# Mutating a nanobody against a Dictyostelium PH domain protein

The target is PH domain-containing protein DDB_G0287875 from Dictyostelium discoideum.

Target sequence: SKGKSGWLLRKRPGRYDKLYSVSKADKYLRLYENEDTDNDPLYELSLENSIIELKQDLHLQLTLGNSERYIFTHESESEIVSWAQELQATMN

Starting nanobody, numbered sequentially rather than by an antibody scheme: AVQLQASGGGFVQPGGSLRLSCAASGFTFSSYYMGWFRQAPGKEREFVSTISSSGRDIDYADSVKGRFTISRDNSKNTVYLQMNSLRAEDTATYYCARWDYRGDAFDIWGQGTQVTVSS

Modelled complex:
Amino acid sequence: SKGKSGWLLRKRPGRYDKLYSVSKADKYLRLYENEDTDNDPLYELSLENSIIELKQDLHLQLTLGNSERYIFTHESESEIVSWAQELQATMN
Amino acid sequence: AVQLQASGGGFVQPGGSLRLSCAASGFTFSSYYMGWFRQAPGKEREFVSTISSSGRDIDYADSVKGRFTISRDNSKNTVYLQMNSLRAEDTATYYCARWDYRGDAFDIWGQGTQVTVSS
Repeated sequence: SKGKSGWLLRKRPGRYDKLYSVSKADKYLRLYENEDTDNDPLYELSLENSIIELKQDLHLQLTLGNSERYIFTHESESEIVSWAQELQATMN
Repeated sequence: AVQLQASGGGFVQPGGSLRLSCAASGFTFSSYYMGWFRQAPGKEREFVSTISSSGRDIDYADSVKGRFTISRDNSKNTVYLQMNSLRAEDTATYYCARWDYRGDAFDIWGQGTQVTVSS
């Protein structure tokens, strides 16, 4: 994997949070408040032993090794599919 | 069977504190957002607080901010609500619930525990 960055929508009760998301070869998905990635990420999610599932409703479900779960989507179908492919490739 | 069991309610004077617990069974607790709601007699059930699967993302109703604290212990399959500076208006049955993203709704509910704040 060569990495990927871009905006994702993170599903929470009653809303979506827009997070600037960065995946790199170190097998972490980092989620930032904005594109200024020199700041600390809001979330640093280890992809080790995680499960990535792109659901039929085009929500990407990431279940971490400790069973914590994050739900993402995007307005563009091709973009959320690309994210699913990137995260799966990073874990391989 | 999927179950949520709330406990810890009781009678307390205004300004007092109570700690509610909600024990979960029958599902992978650590994967779910959990919430607390309350309902006073003759009123609609109202949102109190939610907490993400990791415990990192927390929301509160404005009426309880600064007084109530939600927390969870995934090793004990339990979500908590610490209620401080209690007021008569906090009198209600308190319910815990599990969130389901597909319907953006809480799909499993506990039976509730009564909190009564009275001088």

Every structure and outcome here is a computed view of the interface, not a laboratory measurement.

## Step 1: T to L at position 50, S to H at position 54

As for this CDR2 pair, the binder ends up with far worse predicted binding than the starting design. Originally, T50 grazes target P13 and S54 rests against target E68. The mutant cannot be placed reliably, so neither larger side chain can be singled out, and both are dropped.

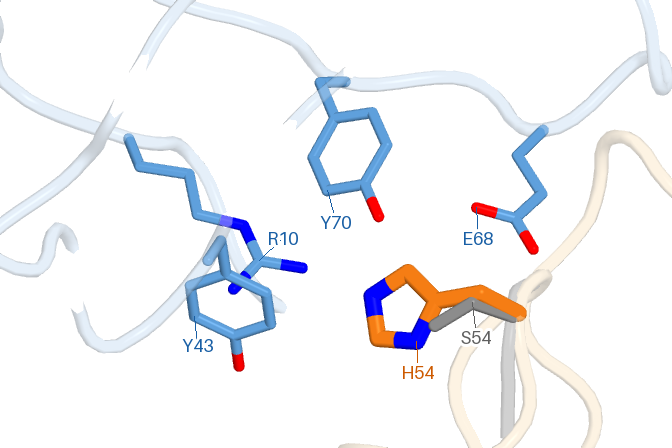
S to H at position 54 near target R10, Y43, E68 and Y70, with the old side chain gray, the new one orange and target residues blue. Dashes in these pictures mark polar contacts in a single prediction; the text counts only contacts that most of the models share.

## Step 2: Y to E at position 33, A to Y at position 105

With both mutations in place, the binder is predicted to far outbind the starting design and becomes the current lead. In CDR1, E33 turns a hydrogen bond to target R12 into a salt bridge while still touching target P13. In CDR3, Y105 makes no lasting contact, so the charge pair is the likelier contributor, though this step cannot separate them.

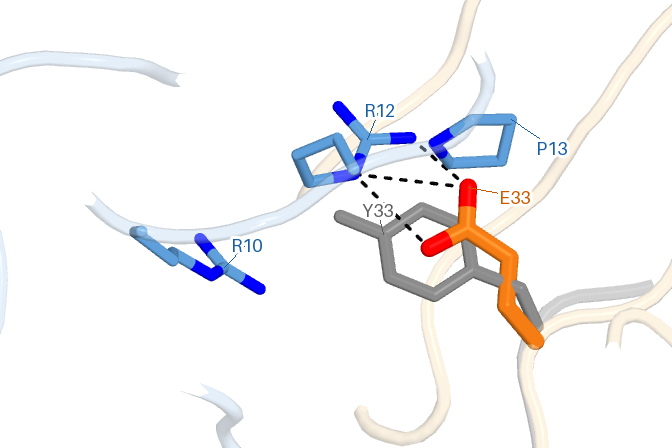
Y to E at position 33, with target R10, R12 and P13.

## Step 3: T to S at position 50, S to D at position 52, Y to A at position 105

For this variant, computed affinity holds steady, and the current lead stays. Binder D52 gains a salt bridge to target R10 and a hydrogen bond to target Y43, but binder D57 lets go of that tyrosine. The smaller S50 loses target P13, and position 105 remains unengaged. Gains and losses plausibly cancel.

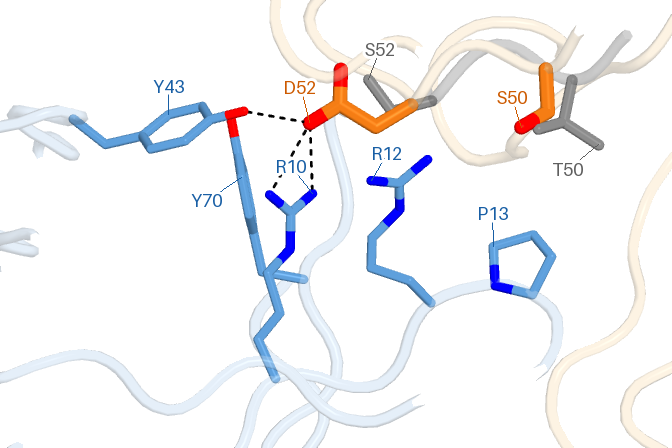
S to D at position 52 and T to S at position 50, with target R10, R12, P13 and Y43.

## Step 4: E to Y at position 33

The reverted variant shows poorer predicted binding, so E33 stays. Tyrosine lies against target R12 and P13 and hydrogen-bonds to the arginine, but cannot offset its charge. This isolates position 33 and suggests that the salt bridge is worth more than the ring's packing.

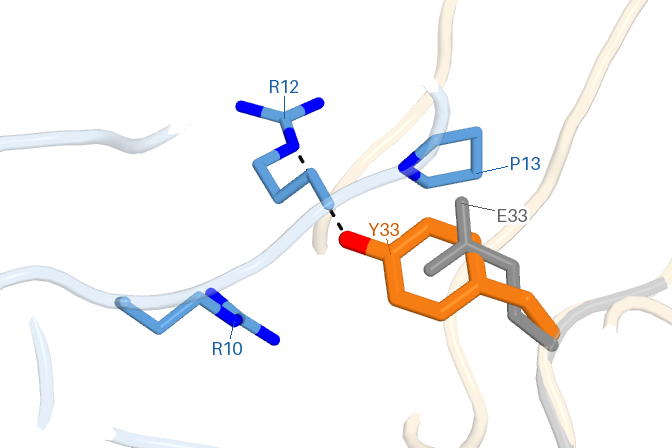
E to Y at position 33, with target R10, R12 and P13.

## Step 5: S to D at position 52

As for this mutation alone, the binder ends up slightly better in modelled binding and becomes the current lead. Where serine only brushes target R10 and R12, aspartate pairs with R10 and hydrogen-bonds to target Y43. Binder D57 gives up its own bond to that tyrosine, which may limit the gain. The other two mutations in step 3 apparently mask this small benefit.

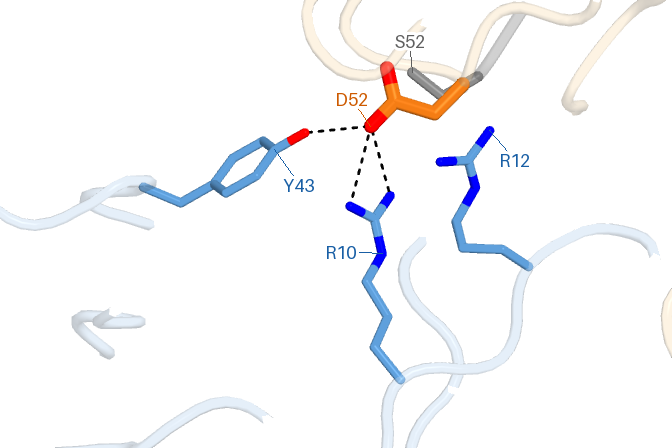
S to D at position 52, with target R10, R12 and Y43.

## Step 6: S to R at position 30, Y to S at position 32, W to L at position 99, F to I at position 106

With these four in place, the binder is predicted to fall far below the current lead. Binder W99 spans target K11, R12 and P13, whereas leucine reaches only P13. Binder I106 loses that proline, S32 loses a faint touch on target R69, and R30 keeps the contact with target S67. Removing three aromatic rings probably leaves a looser fit, though their individual costs are unknown.

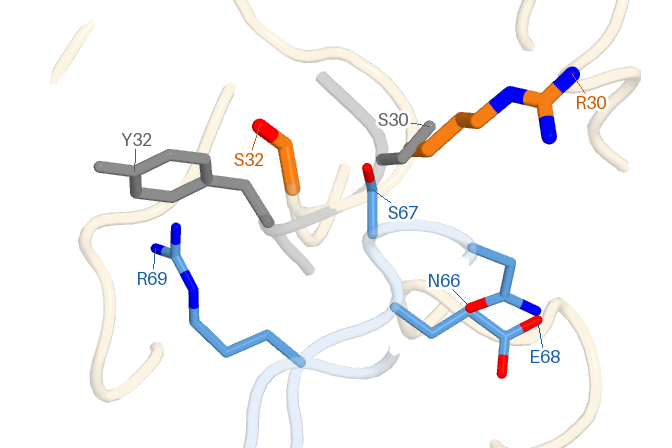
S to R at position 30 and Y to S at position 32, with target N66 through R69.

## Step 7: W to Y at position 99, Y to W at position 101, Y to A at position 105

For this CDR3 variant, predicted affinity is about level, and it is not kept. The broader W101 retains target H59 and I71, reaches K55 and hydrogen-bonds to Q61. Perhaps offsetting this, Y99 loses target K11, and binder T50 and F106 come away from target P13. Position 105 again has no stable partner.

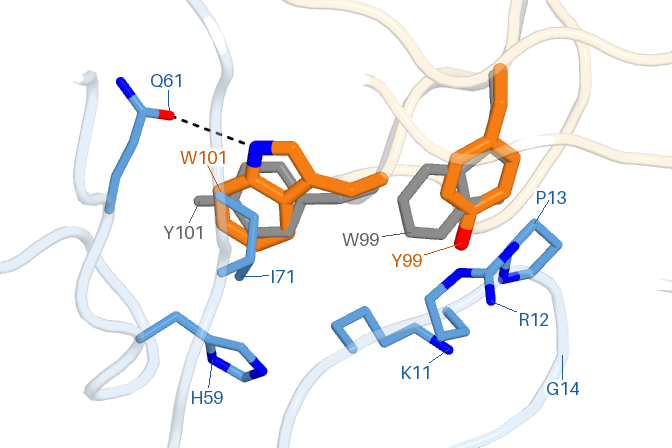
Y to W at position 101 and W to Y at position 99, with target K11 through G14, H59, Q61 and I71.

## Step 8: R to P at position 102, Y to A at position 105

This variant shows slightly poorer predicted binding and is set aside. Neither position holds the target before or after, so direct contacts do not explain it. Proline may reshape CDR3, and elsewhere binder S30 and T50 lose target S67 and P13, respectively.

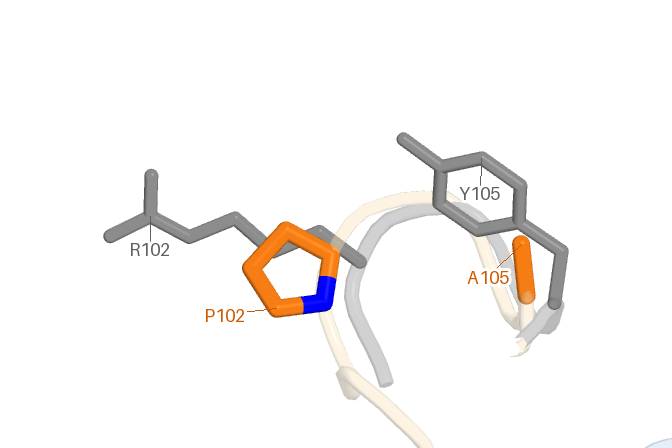
R to P at position 102 and Y to A at position 105, with no target residue near enough to draw.

## Step 9: E to Q at position 33, W to Y at position 99, Y to W at position 101, G to D at position 103, Y to A at position 105

As for this combination, predicted binding ends up slightly better, and all five mutations enter the current lead. Binder Q33 trades salt bridges with target R10 and R12 for hydrogen bonds to R12 and the K11 backbone. A neutral amide may suffice now that binder D52 also pairs with R10.

Binder Y99 covers target R12 and P13 but not K11, while W101 adds target K55 and D57 to H59 and I71. Unlike in step 7, binder T50 and F106 keep their hold on the proline. Positions 103 and 105 make no persistent contact, and no single mutation can take the credit.

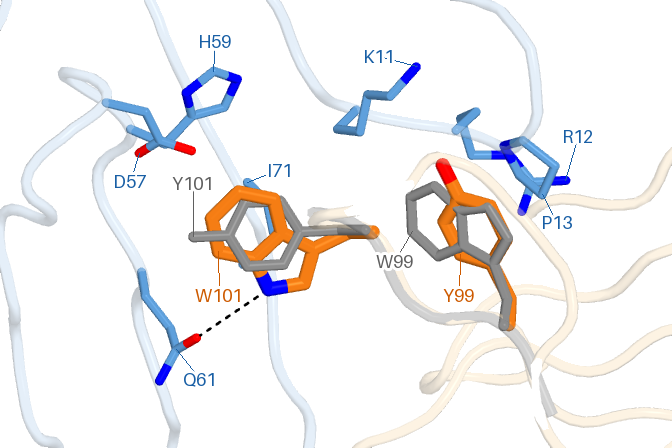
Y to W at position 101 and W to Y at position 99, with target K11 through P13, D57, H59 and I71.

## Step 10: T to D at position 50, R to K at position 98

With this pair in place, the binder is predicted to underperform the current lead severely, and no reliable complex emerges. Binder T50 normally sits against target P13, where a charge could be awkward. Binder R98 has no regular target contact but may support CDR3. The cause is unresolved.

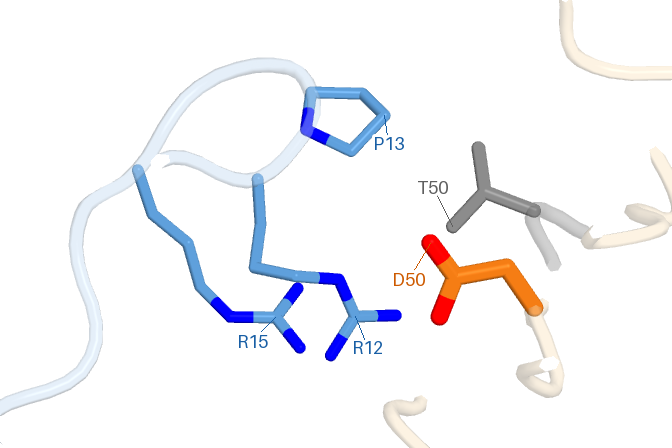
T to D at position 50, with target R12, P13 and R15.

## Step 11: T to D at position 50, D to Y at position 100

For this variant, computed affinity declines sharply, again without a trustworthy placement, and the current lead stands. Binder D100 does not engage the target, so tyrosine might act through loop shape. The aspartate at position 50 is also a suspect, but it has not appeared alone.

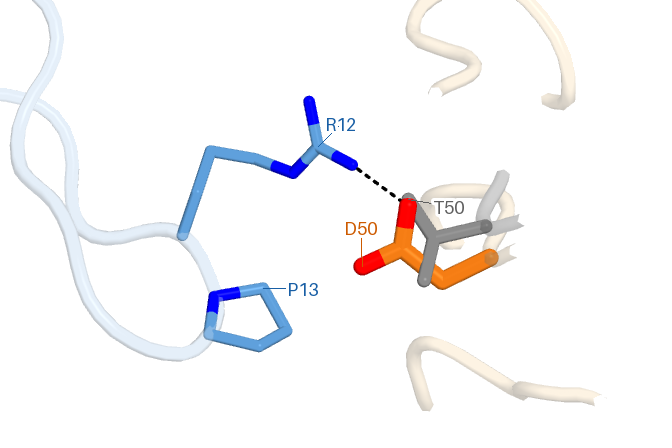
T to D at position 50, with target R12 and P13.

## Step 12: Q to L at position 33, T to D at position 50

This variant shows essentially unchanged predicted binding and is not adopted. The positions swap roles: L33 gives up glutamine's hydrogen bonds and leans on target P13, while D50 leaves that proline for a salt bridge with target R12. Aspartate is thus tolerable here in at least one setting.

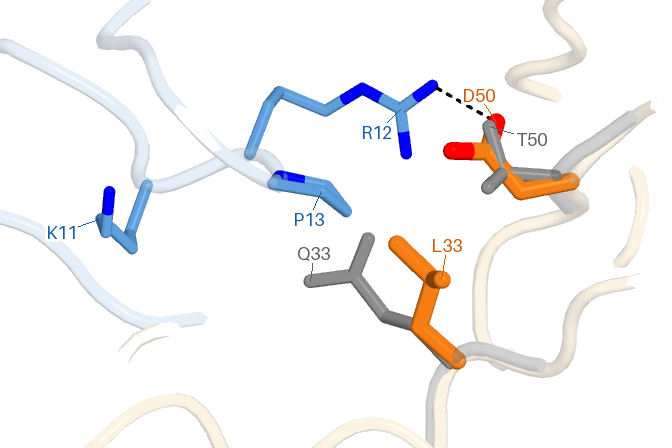
Q to L at position 33 and T to D at position 50, with target K11, R12 and P13.

## Step 13: I to F at position 51, D to Q at position 59, W to L at position 101

As for these three, modelled binding ends up far worse, and they are discarded. Binder Q59 lacks the charge that pairs with target R12 and R15, L101 lacks the ring spanning target K55, D57, H59 and I71, and F51 enlarges a residue that hardly meets the target. Any could matter, but there is no dependable complex to inspect.

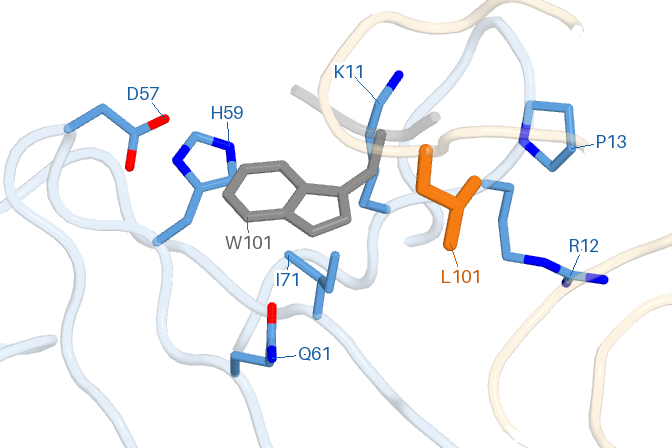
W to L at position 101, with target K11 through P13, D57, H59, Q61 and I71.

## Step 14: T to D at position 50, D to E at position 100

With both in place, the binder is expected to roughly match the current lead, which is retained. Binder D50 again exchanges target P13 for a salt bridge to R12, and E100 stays unengaged. Only position 100 differs from step 11, implicating tyrosine in that drop, at least alongside D50. Less directly, this casts suspicion on K98 in step 10.

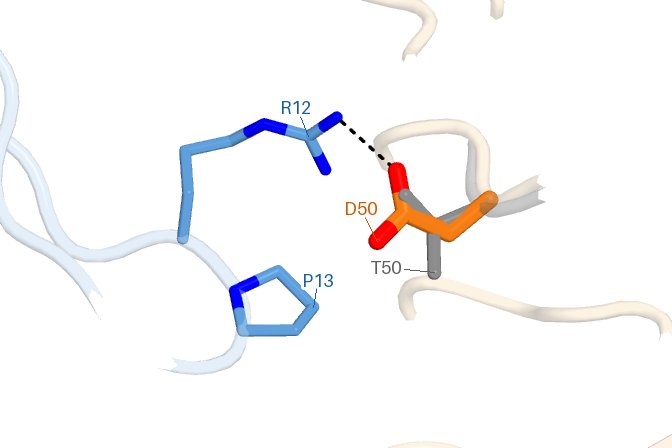
T to D at position 50, beside target R12 and P13.

## The final design and what the target wants

The best design comes from step 9, with a confidently modelled interface and far better predicted binding than the start. It differs by Q33, D52, Y99, W101 and D103, with position 105 back to alanine.

Final sequence: AVQLQASGGGFVQPGGSLRLSCAASGFTFSSYQMGWFRQAPGKEREFVSTIDSSGRDIDYADSVKGRFTISRDNSKNTVYLQMNSLRAEDTATYYCARYDWRDDAFDIWGQGTQVTVSS

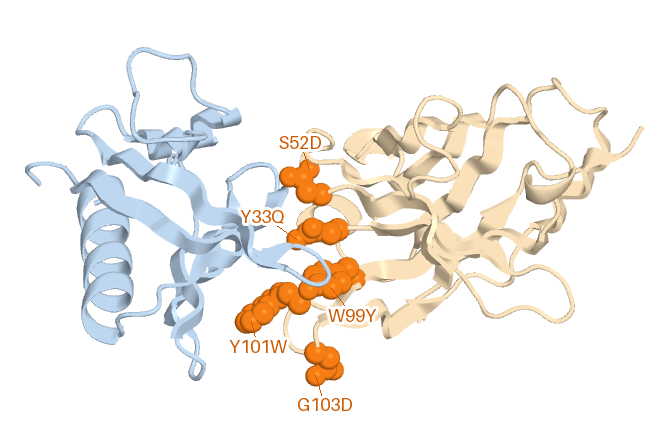
The final complex, with the target pale blue, the binder pale orange and side chains that differ from the start as orange spheres.

The predictions favor an acidic face against the target's basic stretch from R10 to R15: binder D52, D57 and D59 meet the arginines, and D104 meets K11. At binder position 33, glutamate beats tyrosine, while glutamine serves in the final combination. Binder S31 and S53 add hydrogen bonds to the target backbone at S67 and R69.

They also favor aromatic rings in CDR3: tyrosine or tryptophan at 99 over target R12 and P13, F106 against that proline, and tryptophan or tyrosine at 101 over target H59 and I71. Binder position 50 accepts threonine and, in some combinations, serine or aspartate.

The warnings come from grouped mutations and are less certain. The predictions disfavor making those rings aliphatic, neutralizing binder D59, adding bulk at 50, 51 or 54, and placing lysine at 98 or tyrosine at 100, even though those last two positions make no lasting target contact.